Interviewer: What chemical problem does this site on the NADPH-dependent FMN reductase-like domain-containing protein from Actinomycetes pose to a binder?

Designer: It mixes several surfaces. There are greasy valines and a phenylalanine, tyrosines and a histidine, loops with exposed backbone, and charges of both signs. A binder has to cover the greasy parts, offer hydrogen-bond partners to the backbone, and match the charges. Everything we discuss is computed, not measured: models generate the bound structures, and the predicted effects come from scoring those interfaces.

Interviewer: Here are the two chains, with the binder, a 94-residue minibinder, as it stands at the outset.
Target sequence: MKIGVITGTTRPGNVGSFVGKWVAETLADRTDVTIVPVAVADFDLDLLNEPTHPGAANGNYENPKTQKWAAEIAQLDGFLFITPEYNAAPPAAFKNAFDLLFAEWTEKPVGFVGYSYHGAENAIKHWRDIVAIVKMKAVDSQVMLNLGTETVVDGKFQAAEGQAENLNKLLDEVISQLS
Starting binder: MSAEEKEAKEYVSKKDFKKVLKLAKKLKKLQKKSRKGGGEVSNAEDPNYEKAAKYIRKLHKIFEKHEKQAKPAKAKKIKSLMSRLFGQFGFDHH

This is the structural model for those sequences.
Amino acid sequence: MKIGVITGTTRPGNVGSFVGKWVAETLADRTDVTIVPVAVADFDLDLLNEPTHPGAANGNYENPKTQKWAAEIAQLDGFLFITPEYNAAPPAAFKNAFDLLFAEWTEKPVGFVGYSYHGAENAIKHWRDIVAIVKMKAVDSQVMLNLGTETVVDGKFQAAEGQAENLNKLLDEVISQLS
Amino acid sequence: MSAEEKEAKEYVSKKDFKKVLKLAKKLKKLQKKSRKGGGEVSNAEDPNYEKAAKYIRKLHKIFEKHEKQAKPAKAKKIKSLMSRLFGQFGFDHH
């Protein structure tokens, strides 16, 4: 079983890439699943411009970048979304990457790792409504990283005490929902 | 002094307001230094990032203290102010 750890930010020097590395390193000892880091920025995605909307496409996309993205998501069994909060909401690049697909998300479990000065609380609230439309199984808990006490130091994200335990519990919930 | 710095006076003690202004001044200096070097202080790879993040965390502690003491409506305003003030230095979009 493969769990995609998705970072959706594309800004140069964004914190999300450091949080993503922290998640992968913290979960490195897990032998029950394979952790697959996925950075949206690596796919250079276009804004949604398919002639067939994703809900009707059934995995058949015309844009080669979307095809590559769809193949990456299709191979994954569950997800951790690593999300900041941009203007009280998900960042546009991550939302676009999500919007490009439909069937590739459906019936798969997802957990949220939020990072902001308030743990991306509002962005995660919106994400829960968003993923429900495509029938993902959002787990009840979430990891909320507070940038007031947790930050990048010496090129590494330094999480607060207890956050590694919270992350492992979040992953356990996602695994419990695997088909 | 920005509008967000002036607004902070409404939510924090006189002593803490002086600290807010001092920290904002330090952040403006670092932001200018990073931009002279072709960078941005809120970029986690920028050489001034760690020091700027430290000043932001000190600001966060000040506002968080007053947020926790405030009634819900005021706490919401303090949270909004933090986002806007930190946004002046790029620390609202990570």
How does this binder sit on the target?

Designer: A loop holding Asn43, Ala44 and Glu45 lies near the target's Gly13 and Phe18. Helix 3 runs past Val153, Tyr117 and Gly148, helix 4 reaches His118 and Glu121, and the C-terminal tail, with His93 and His94, meets Arg11, Val15 and Tyr86.

Interviewer: Take a double mutant first: Ala44→Leu in the loop and Glu67→Leu on helix 3.

Designer: Ala44 pairs backbone to backbone with the target's Gly13 and packs against Phe18, while Glu67 only grazes His118. Predicted binding is essentially unchanged, so the starting design remains the running best. Leu44 touches Phe18 and Val152 but loses the Gly13 pairing, and Leu67 still only grazes His118. The extra greasy contact perhaps offsets the lost hydrogen bonds.

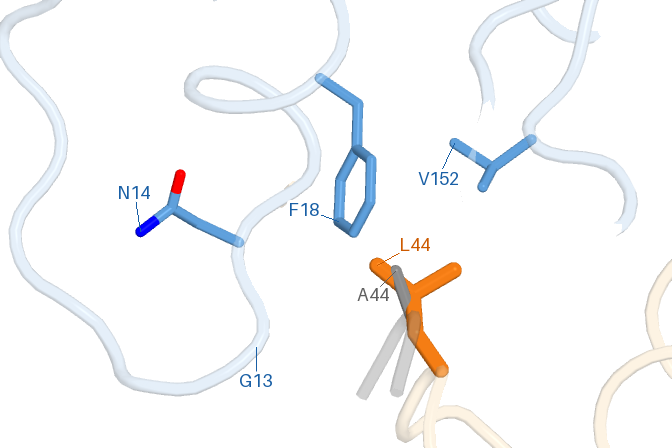
Ala44→Leu beside the target's Gly13, Asn14, Phe18 and Val152, with the old side chain gray, the new one orange and the target's residues blue. Only one of the repeated predictions is pictured each time, with dashes for its possible hydrogen bonds; the description keeps to bonds found in a majority of the models.

Interviewer: Glu50→Asp, on helix 3, shortens an acid. What is the acid doing there?

Designer: Glu50 packs on the target's Val153 and its side chain hydrogen-bonds to the backbone of Asp154, despite the like charge of that residue. The mutant is predicted to bind about as tightly as the running best, which stays in place. Asp50 keeps all of those contacts, so the shorter acid probably does the same job.

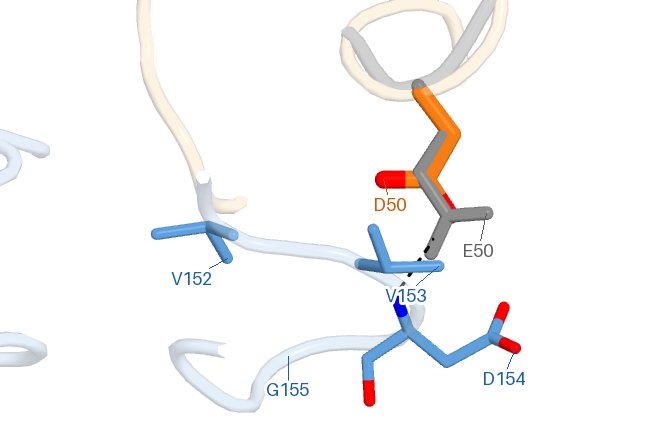
Glu50→Asp near the target's Val152, Val153, Asp154 and Gly155.

Interviewer: Next, Ser42→Asn in the loop together with Tyr49→Ile on helix 3.

Designer: Ser42 lies close to the target's Arg11 and Gly13, and Tyr49 lightly touches Val15, Thr151 and Val152. Predicted binding is much weaker, and the edits are dropped. The model gives no trustworthy placement for this mutant, so there are no new contacts to read. Isoleucine lacks tyrosine's ring and hydroxyl, which may matter, but the pair can't say which edit does the harm.

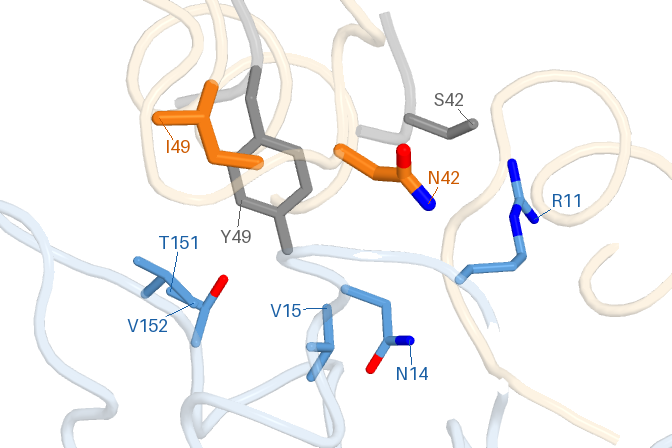
Ser42→Asn and Tyr49→Ile, with the target's Arg11, Asn14, Val15, Thr151 and Val152.

Interviewer: Then what of Tyr49→Val alone?

Designer: The same light contacts with the target's Val15, Thr151 and Val152 are at stake. Again the mutant is predicted to bind far more weakly than the running best, which is kept. Its placement is also unreliable, but here a single edit carries the whole effect. Valine is greasy yet small, with neither ring nor hydroxyl, so the likely inference is that this spot needs more than greasiness.

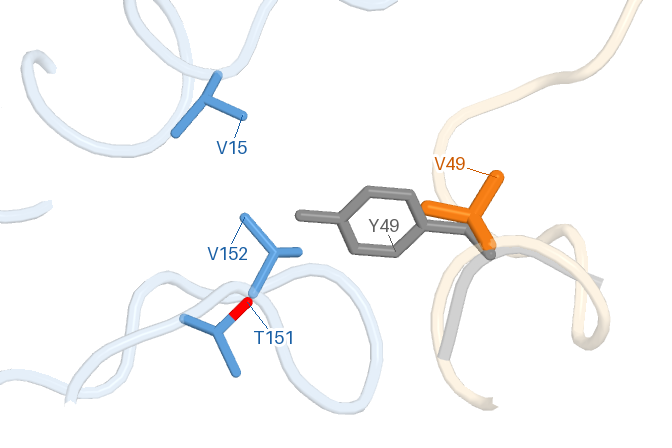
Tyr49→Val laid onto the earlier design's pose, near the target's Val15, Thr151 and Val152.

Interviewer: Consider Arg57→Gln on helix 3 with His93→Lys in the tail.

Designer: Arg57 packs on the target's Gly148. His93 packs on Tyr86, and its backbone hydrogen-bonds to Arg11. Predicted binding is much stronger, and this double mutant becomes the running best. Gln57 stays on Gly148 and adds a side-chain hydrogen bond to the backbone of Leu147. Lys93 keeps the old contacts and adds a hydrogen bond to Asn87. Elsewhere, Glu67 now hydrogen-bonds to His118 and Met82 packs on it, while His94 leaves Tyr115. The new polar contacts plausibly help, though the two edits can't be credited separately.

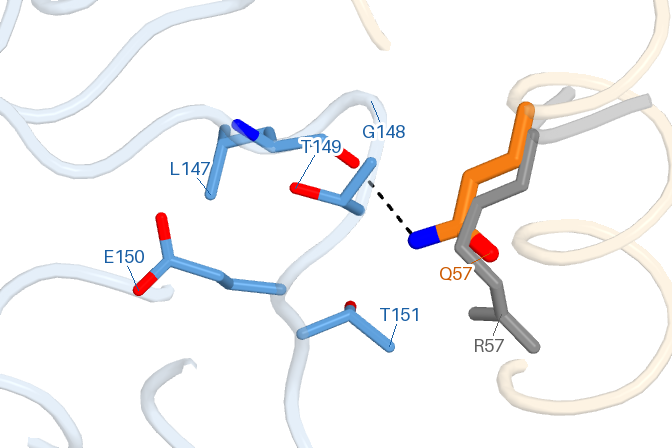
Arg57→Gln near the target's Leu147, Gly148, Thr149, Glu150 and Thr151.

Interviewer: With those two edits carried forward, what about Tyr49→Trp and Ile56→Leu, both on helix 3?

Designer: In the running best, Tyr49 hydrogen-bonds to the target's Thr151 and packs on Val152, and Ile56 packs on Tyr117. The mutant is predicted to bind more weakly, so neither edit is kept. Trp49 covers Val15 and Val152 and hydrogen-bonds to the backbone of Val152, but not to Thr151. Leu56 only brushes Tyr117. Either loss could contribute; a large ring at 49 is at least not enough to rescue the pair.

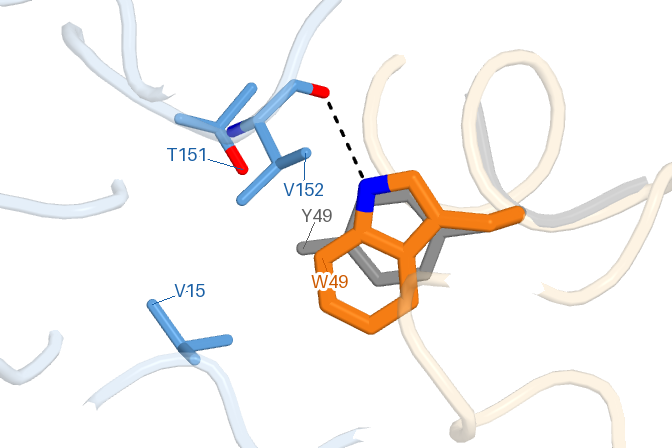
Tyr49→Trp near the target's Val15, Thr151 and Val152.

Interviewer: Ala44→Gly and Phe91→Tyr change the loop and the tail at once.

Designer: Ala44 pairs with the backbone of the target's Gly13 and packs on Phe18 and Val152; Phe91 just grazes Tyr117. Predicted binding falls steeply, and the running best stands. No dependable pose comes out of the model. Glycine removes a small greasy contact and makes the loop more flexible, which may hurt, but the tyrosine edit is not ruled out.

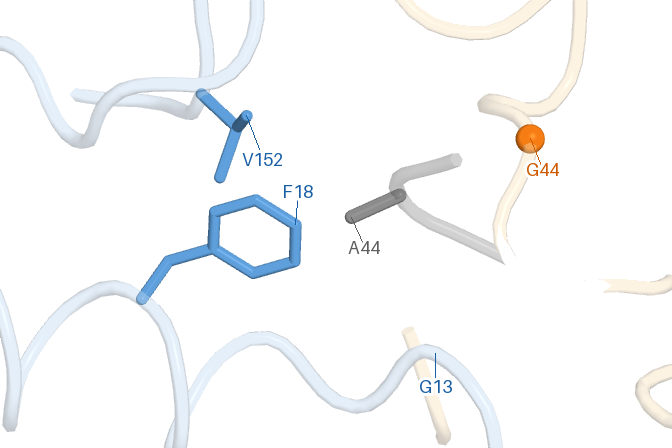
Ala44→Gly laid onto the earlier design's pose, near the target's Gly13, Phe18 and Val152.

Interviewer: How much does the tail rely on its histidine, if the edit is His94→Ser?

Designer: His94 pairs backbone to backbone with the target's Val15, packs on Val15, Tyr117 and Leu147, and hydrogen-bonds to Tyr117. Predicted binding barely moves, and the running best is retained. Ser94 gives up Tyr117 and Leu147 but keeps the backbone pairing and the contact with Val15. That suggests the imidazole's own contacts contribute little overall.

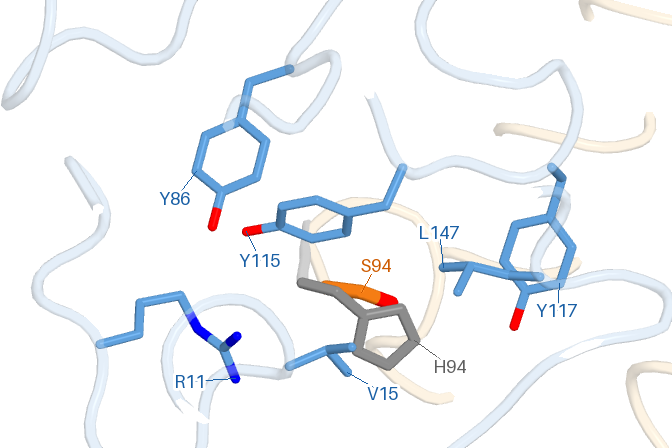
His94→Ser near the target's Arg11, Val15, Tyr86, Tyr115, Tyr117 and Leu147.

Interviewer: And a large aromatic in the loop, Asn43→Tyr?

Designer: Asn43 packs on the target's Gly13. The mutant is predicted to bind more weakly than the running best, and the asparagine stays. Yet Tyr43 touches both Pro12 and Gly13, and His94 regains Tyr115, while Met82 loses His118. The contacts don't really explain the drop; the extra bulk may strain the fit.

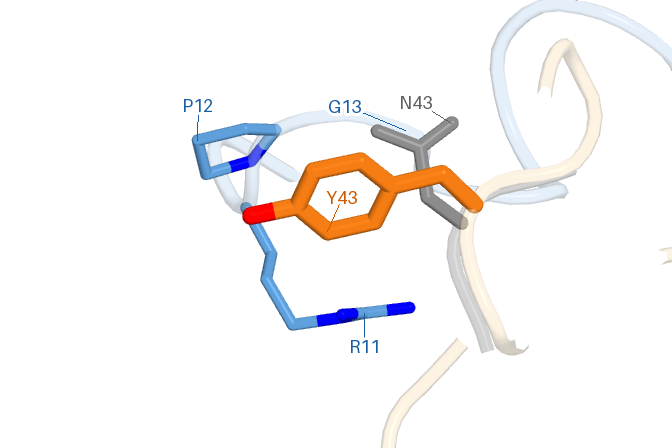
Asn43→Tyr near the target's Arg11, Pro12 and Gly13.

Interviewer: Glu45→Tyr also puts an aromatic in that loop, this time joined by His94→Asp in the tail.

Designer: Glu45 packs on the target's Phe18, and His94 has the Val15 backbone pairing plus its contacts with Tyr117 and Leu147. Predicted binding is weaker, so both edits are set aside. Tyr45 gains Gly13 and keeps Phe18. Asp94 merely skims Pro84, Tyr86, Tyr115 and Leu147, without the backbone pairing, and Met82 leaves His118. The loosened tail is a plausible cause, but the two edits aren't separated.

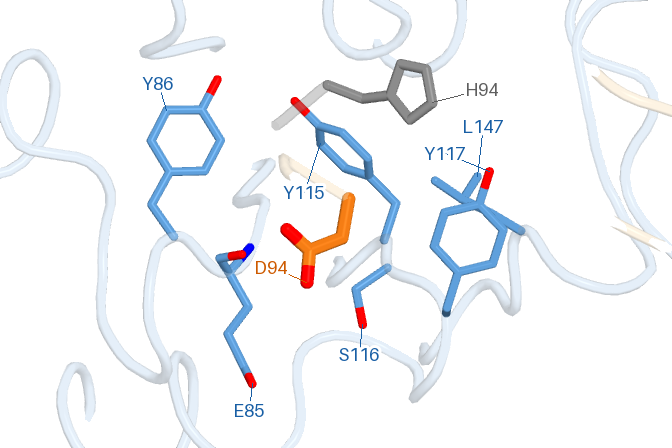
His94→Asp, with the old binder laid onto the new pose, near the target's Glu85, Tyr86, Tyr115, Ser116, Tyr117 and Leu147.

Interviewer: Suppose Gln57→Arg restores the original residue on helix 3 while Lys93→Glu reverses a charge in the tail.

Designer: Gln57 hydrogen-bonds to the backbone of the target's Leu147 and packs on Gly148. Lys93 packs on Tyr86, hydrogen-bonds to Asn87 and uses its backbone to reach Arg11. The mutant is predicted to bind much more weakly, leaving the running best as it is. Arg57 keeps only Gly148. Glu93 shifts to Ser116 and Leu147, with a backbone hydrogen bond to Tyr86, and His94 moves over to Arg11 and Tyr86, off Val15 and Leu147. Glu45 also leaves Phe18. An acid near the target's Glu85 may be unwelcome, but the arginine could share the blame.

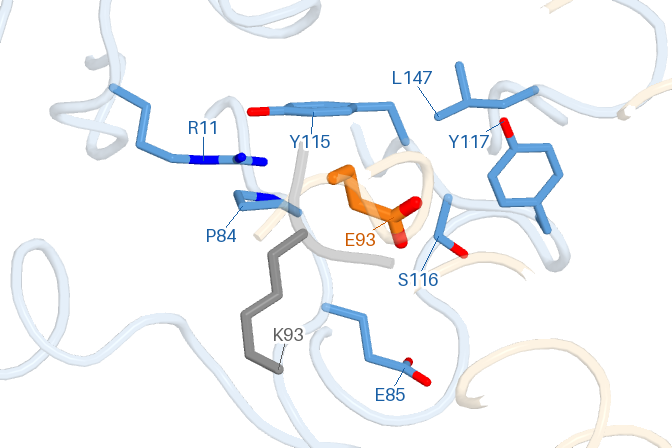
Lys93→Glu near the target's Arg11, Pro84, Glu85, Tyr115, Ser116, Tyr117 and Leu147.

Interviewer: What if the tail residue is neutral instead, Lys93→Gln, alongside Glu50→Asp?

Designer: Lys93 has the contacts just described, and Glu50 still packs on the target's Val153 and hydrogen-bonds to the backbone of Asp154. Predicted binding holds level, and the running best is not replaced. Asp50 repeats the glutamate's contacts, while Gln93 only grazes Glu85 and Tyr86. Lysine's contacts at 93 therefore look helpful at most, not essential, unless the aspartate hides a small loss.

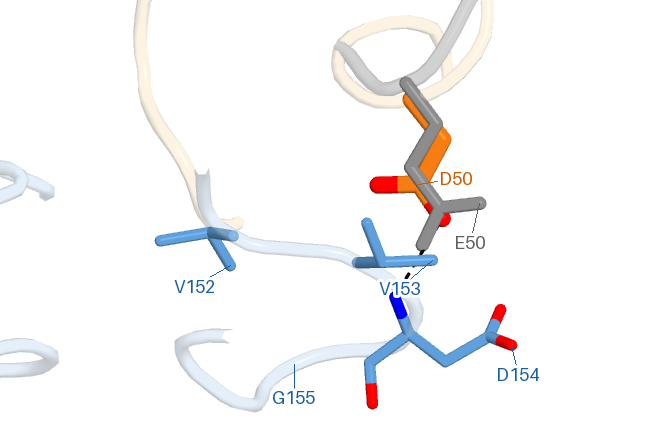
Glu50→Asp near the target's Val152, Val153, Asp154 and Gly155.

Interviewer: Phe86→Met on helix 4 comes with Lys93→Ile. What does that pair replace?

Designer: Phe86 packs on the target's Tyr117, and Lys93 holds Arg11, Tyr86 and Asn87. This mutant is predicted to bind more weakly, and it goes no further. Met86 still packs on Tyr117, but Ile93 has no lasting contact. His60 leaves Gly148, and both Glu67 and Met82 lose His118. A greasy side chain can't replace lysine's polar contacts, which may be part of the reason; the methionine's share is unknown.

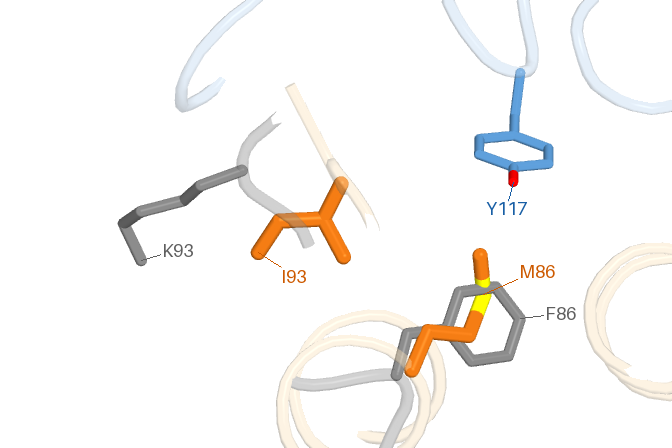
Lys93→Ile and Phe86→Met, with the old binder laid onto the new pose, near the target's Tyr117.

Interviewer: Met82→Leu, also on helix 4, swaps one greasy residue for another.

Designer: Met82 packs on the target's His118. Predicted binding is about the same, so the running best keeps its methionine. Leu82 makes no steady contact, and Glu67 loses its hydrogen bond to His118. Those two contacts seem to add little to the prediction.

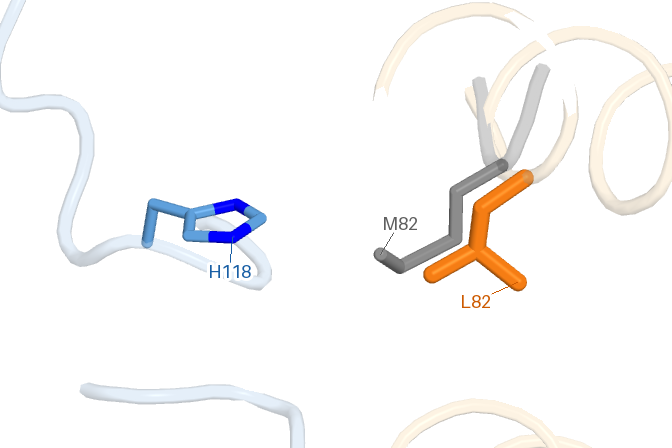
Met82→Leu near the target's His118.

Interviewer: Lys79→Arg, on the same helix, keeps the positive charge. Does the shape of the charged group matter?

Designer: In the running best, Lys79 packs on the target's His118. The mutant is predicted to bind more tightly, and it becomes the new running best. Arg79 forms salt bridges with Glu85 and Glu121 and packs on His118 and Glu121, while His94 gains a backbone hydrogen bond to Tyr115. Pairing one positive group with two acids is the likely advantage, and here the edit stands alone.

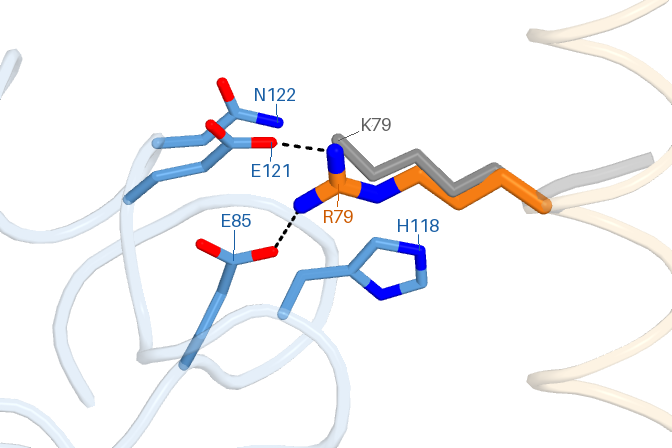
Lys79→Arg near the target's Glu85, His118, Glu121 and Asn122.

Interviewer: Building on Arg79, take Glu45→Ile in the loop and Phe91→Gly in the tail.

Designer: Glu45 packs on the target's Gly13 and Phe18, and Phe91 lightly touches Tyr117. Predicted binding is far weaker, and both edits are discarded. The model can't place this mutant reliably. Glycine removes an aromatic side chain and loosens the chain, which may contribute, but the isoleucine can't be cleared.

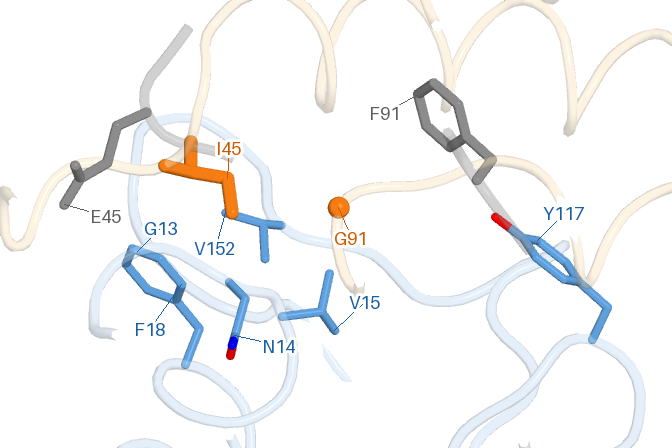
Glu45→Ile and Phe91→Gly, with the target's Gly13, Asn14, Val15, Phe18, Tyr117 and Val152.

Interviewer: Tyr49→Ile returns, now with Arg79→Asn.

Designer: Tyr49 packs on the target's Val15 and Val152 and hydrogen-bonds to Thr151; Arg79 has its salt bridges to Glu85 and Glu121. The mutant is predicted to bind far more weakly, so the running best survives intact. Once more, no reliable pose exists. Losing tyrosine's ring and hydroxyl fits the earlier valine result, and losing the positive charge may add to the damage.

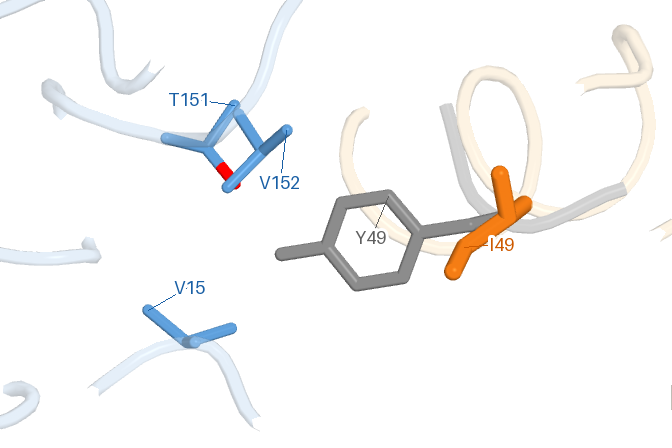
Tyr49→Ile laid onto the earlier design's pose, near the target's Val15, Thr151 and Val152.

Interviewer: And if two charges are neutralized together, Glu50→Gln and Arg79→Gln?

Designer: Glu50 packs on the target's Val153 and hydrogen-bonds to the backbone of Asp154, and Arg79 bridges Glu85 and Glu121. Predicted binding is weaker, and neither edit is adopted. Gln50 keeps its contacts and sheds the like charge near Asp154. Gln79 keeps only His118. His94 regains Val15's backbone, Tyr115 and Tyr117, but Asn43 loses its hydrogen bond to the backbone of Pro12, Glu45 leaves Gly13 and Met82 leaves His118. The lost salt bridges are the likeliest cause, though the edits are paired.

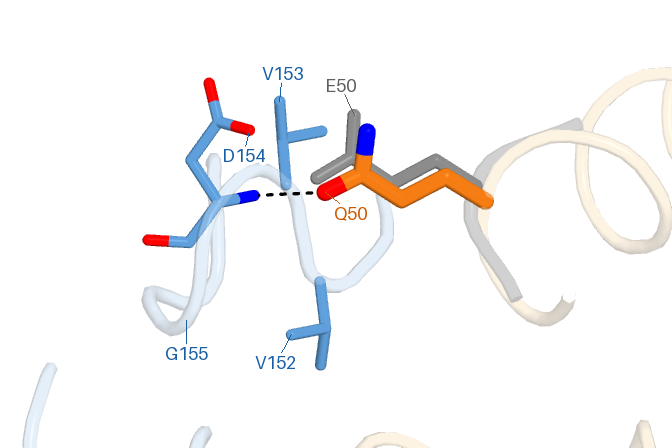
Glu50→Gln near the target's Val152, Val153, Asp154 and Gly155.

Interviewer: Which design is best overall?

Designer: The one with Arg57→Gln, His93→Lys and Lys79→Arg. It is predicted to bind far more tightly than the starting design; whether it really binds is unknown.
Final binder: MSAEEKEAKEYVSKKDFKKVLKLAKKLKKLQKKSRKGGGEVSNAEDPNYEKAAKYIQKLHKIFEKHEKQAKPAKAKKIRSLMSRLFGQFGFDKH

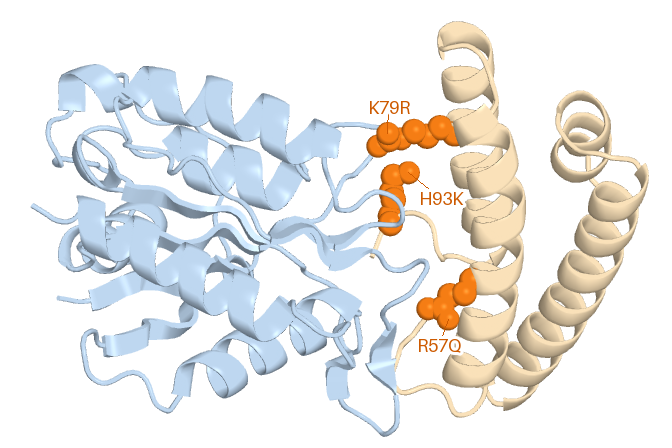
The whole final complex, with the target pale blue, the binder pale orange and the side chains that differ from the start shown as orange spheres.

Interviewer: So what does this target want from a binder?

Designer: The predictions favor a tyrosine at 49, against the target's Val15, Thr151 and Val152. Valine alone is costly there, isoleucine fails in both pairs, and tryptophan does no better in its own. They also favor arginine at 79, where its positive charge meets Glu85 and Glu121; neutral replacements appear only in weaker pairs.

At 57, a neutral side chain that can hydrogen-bond to Leu147's backbone looks better than arginine, though 57 and 93 always change together in those comparisons. At 93, lysine is a good choice and glutamine seems tolerable, while glutamate and isoleucine are doubtful.

In the loop, the small Ala44 suits the contact with Gly13, Phe18 and Val152. Leucine is tolerated in a pair, and glycine is a risk. Asn43 is better left small, since tyrosine weakens the prediction by itself. Position 50 wants a side chain that can reach Asp154's backbone, and either acid serves. Positions 82 and 94 are forgiving, at least to leucine and serine respectively. What to avoid, then, is trimming Tyr49, giving up the positive charge at 79, or crowding the loop at 43.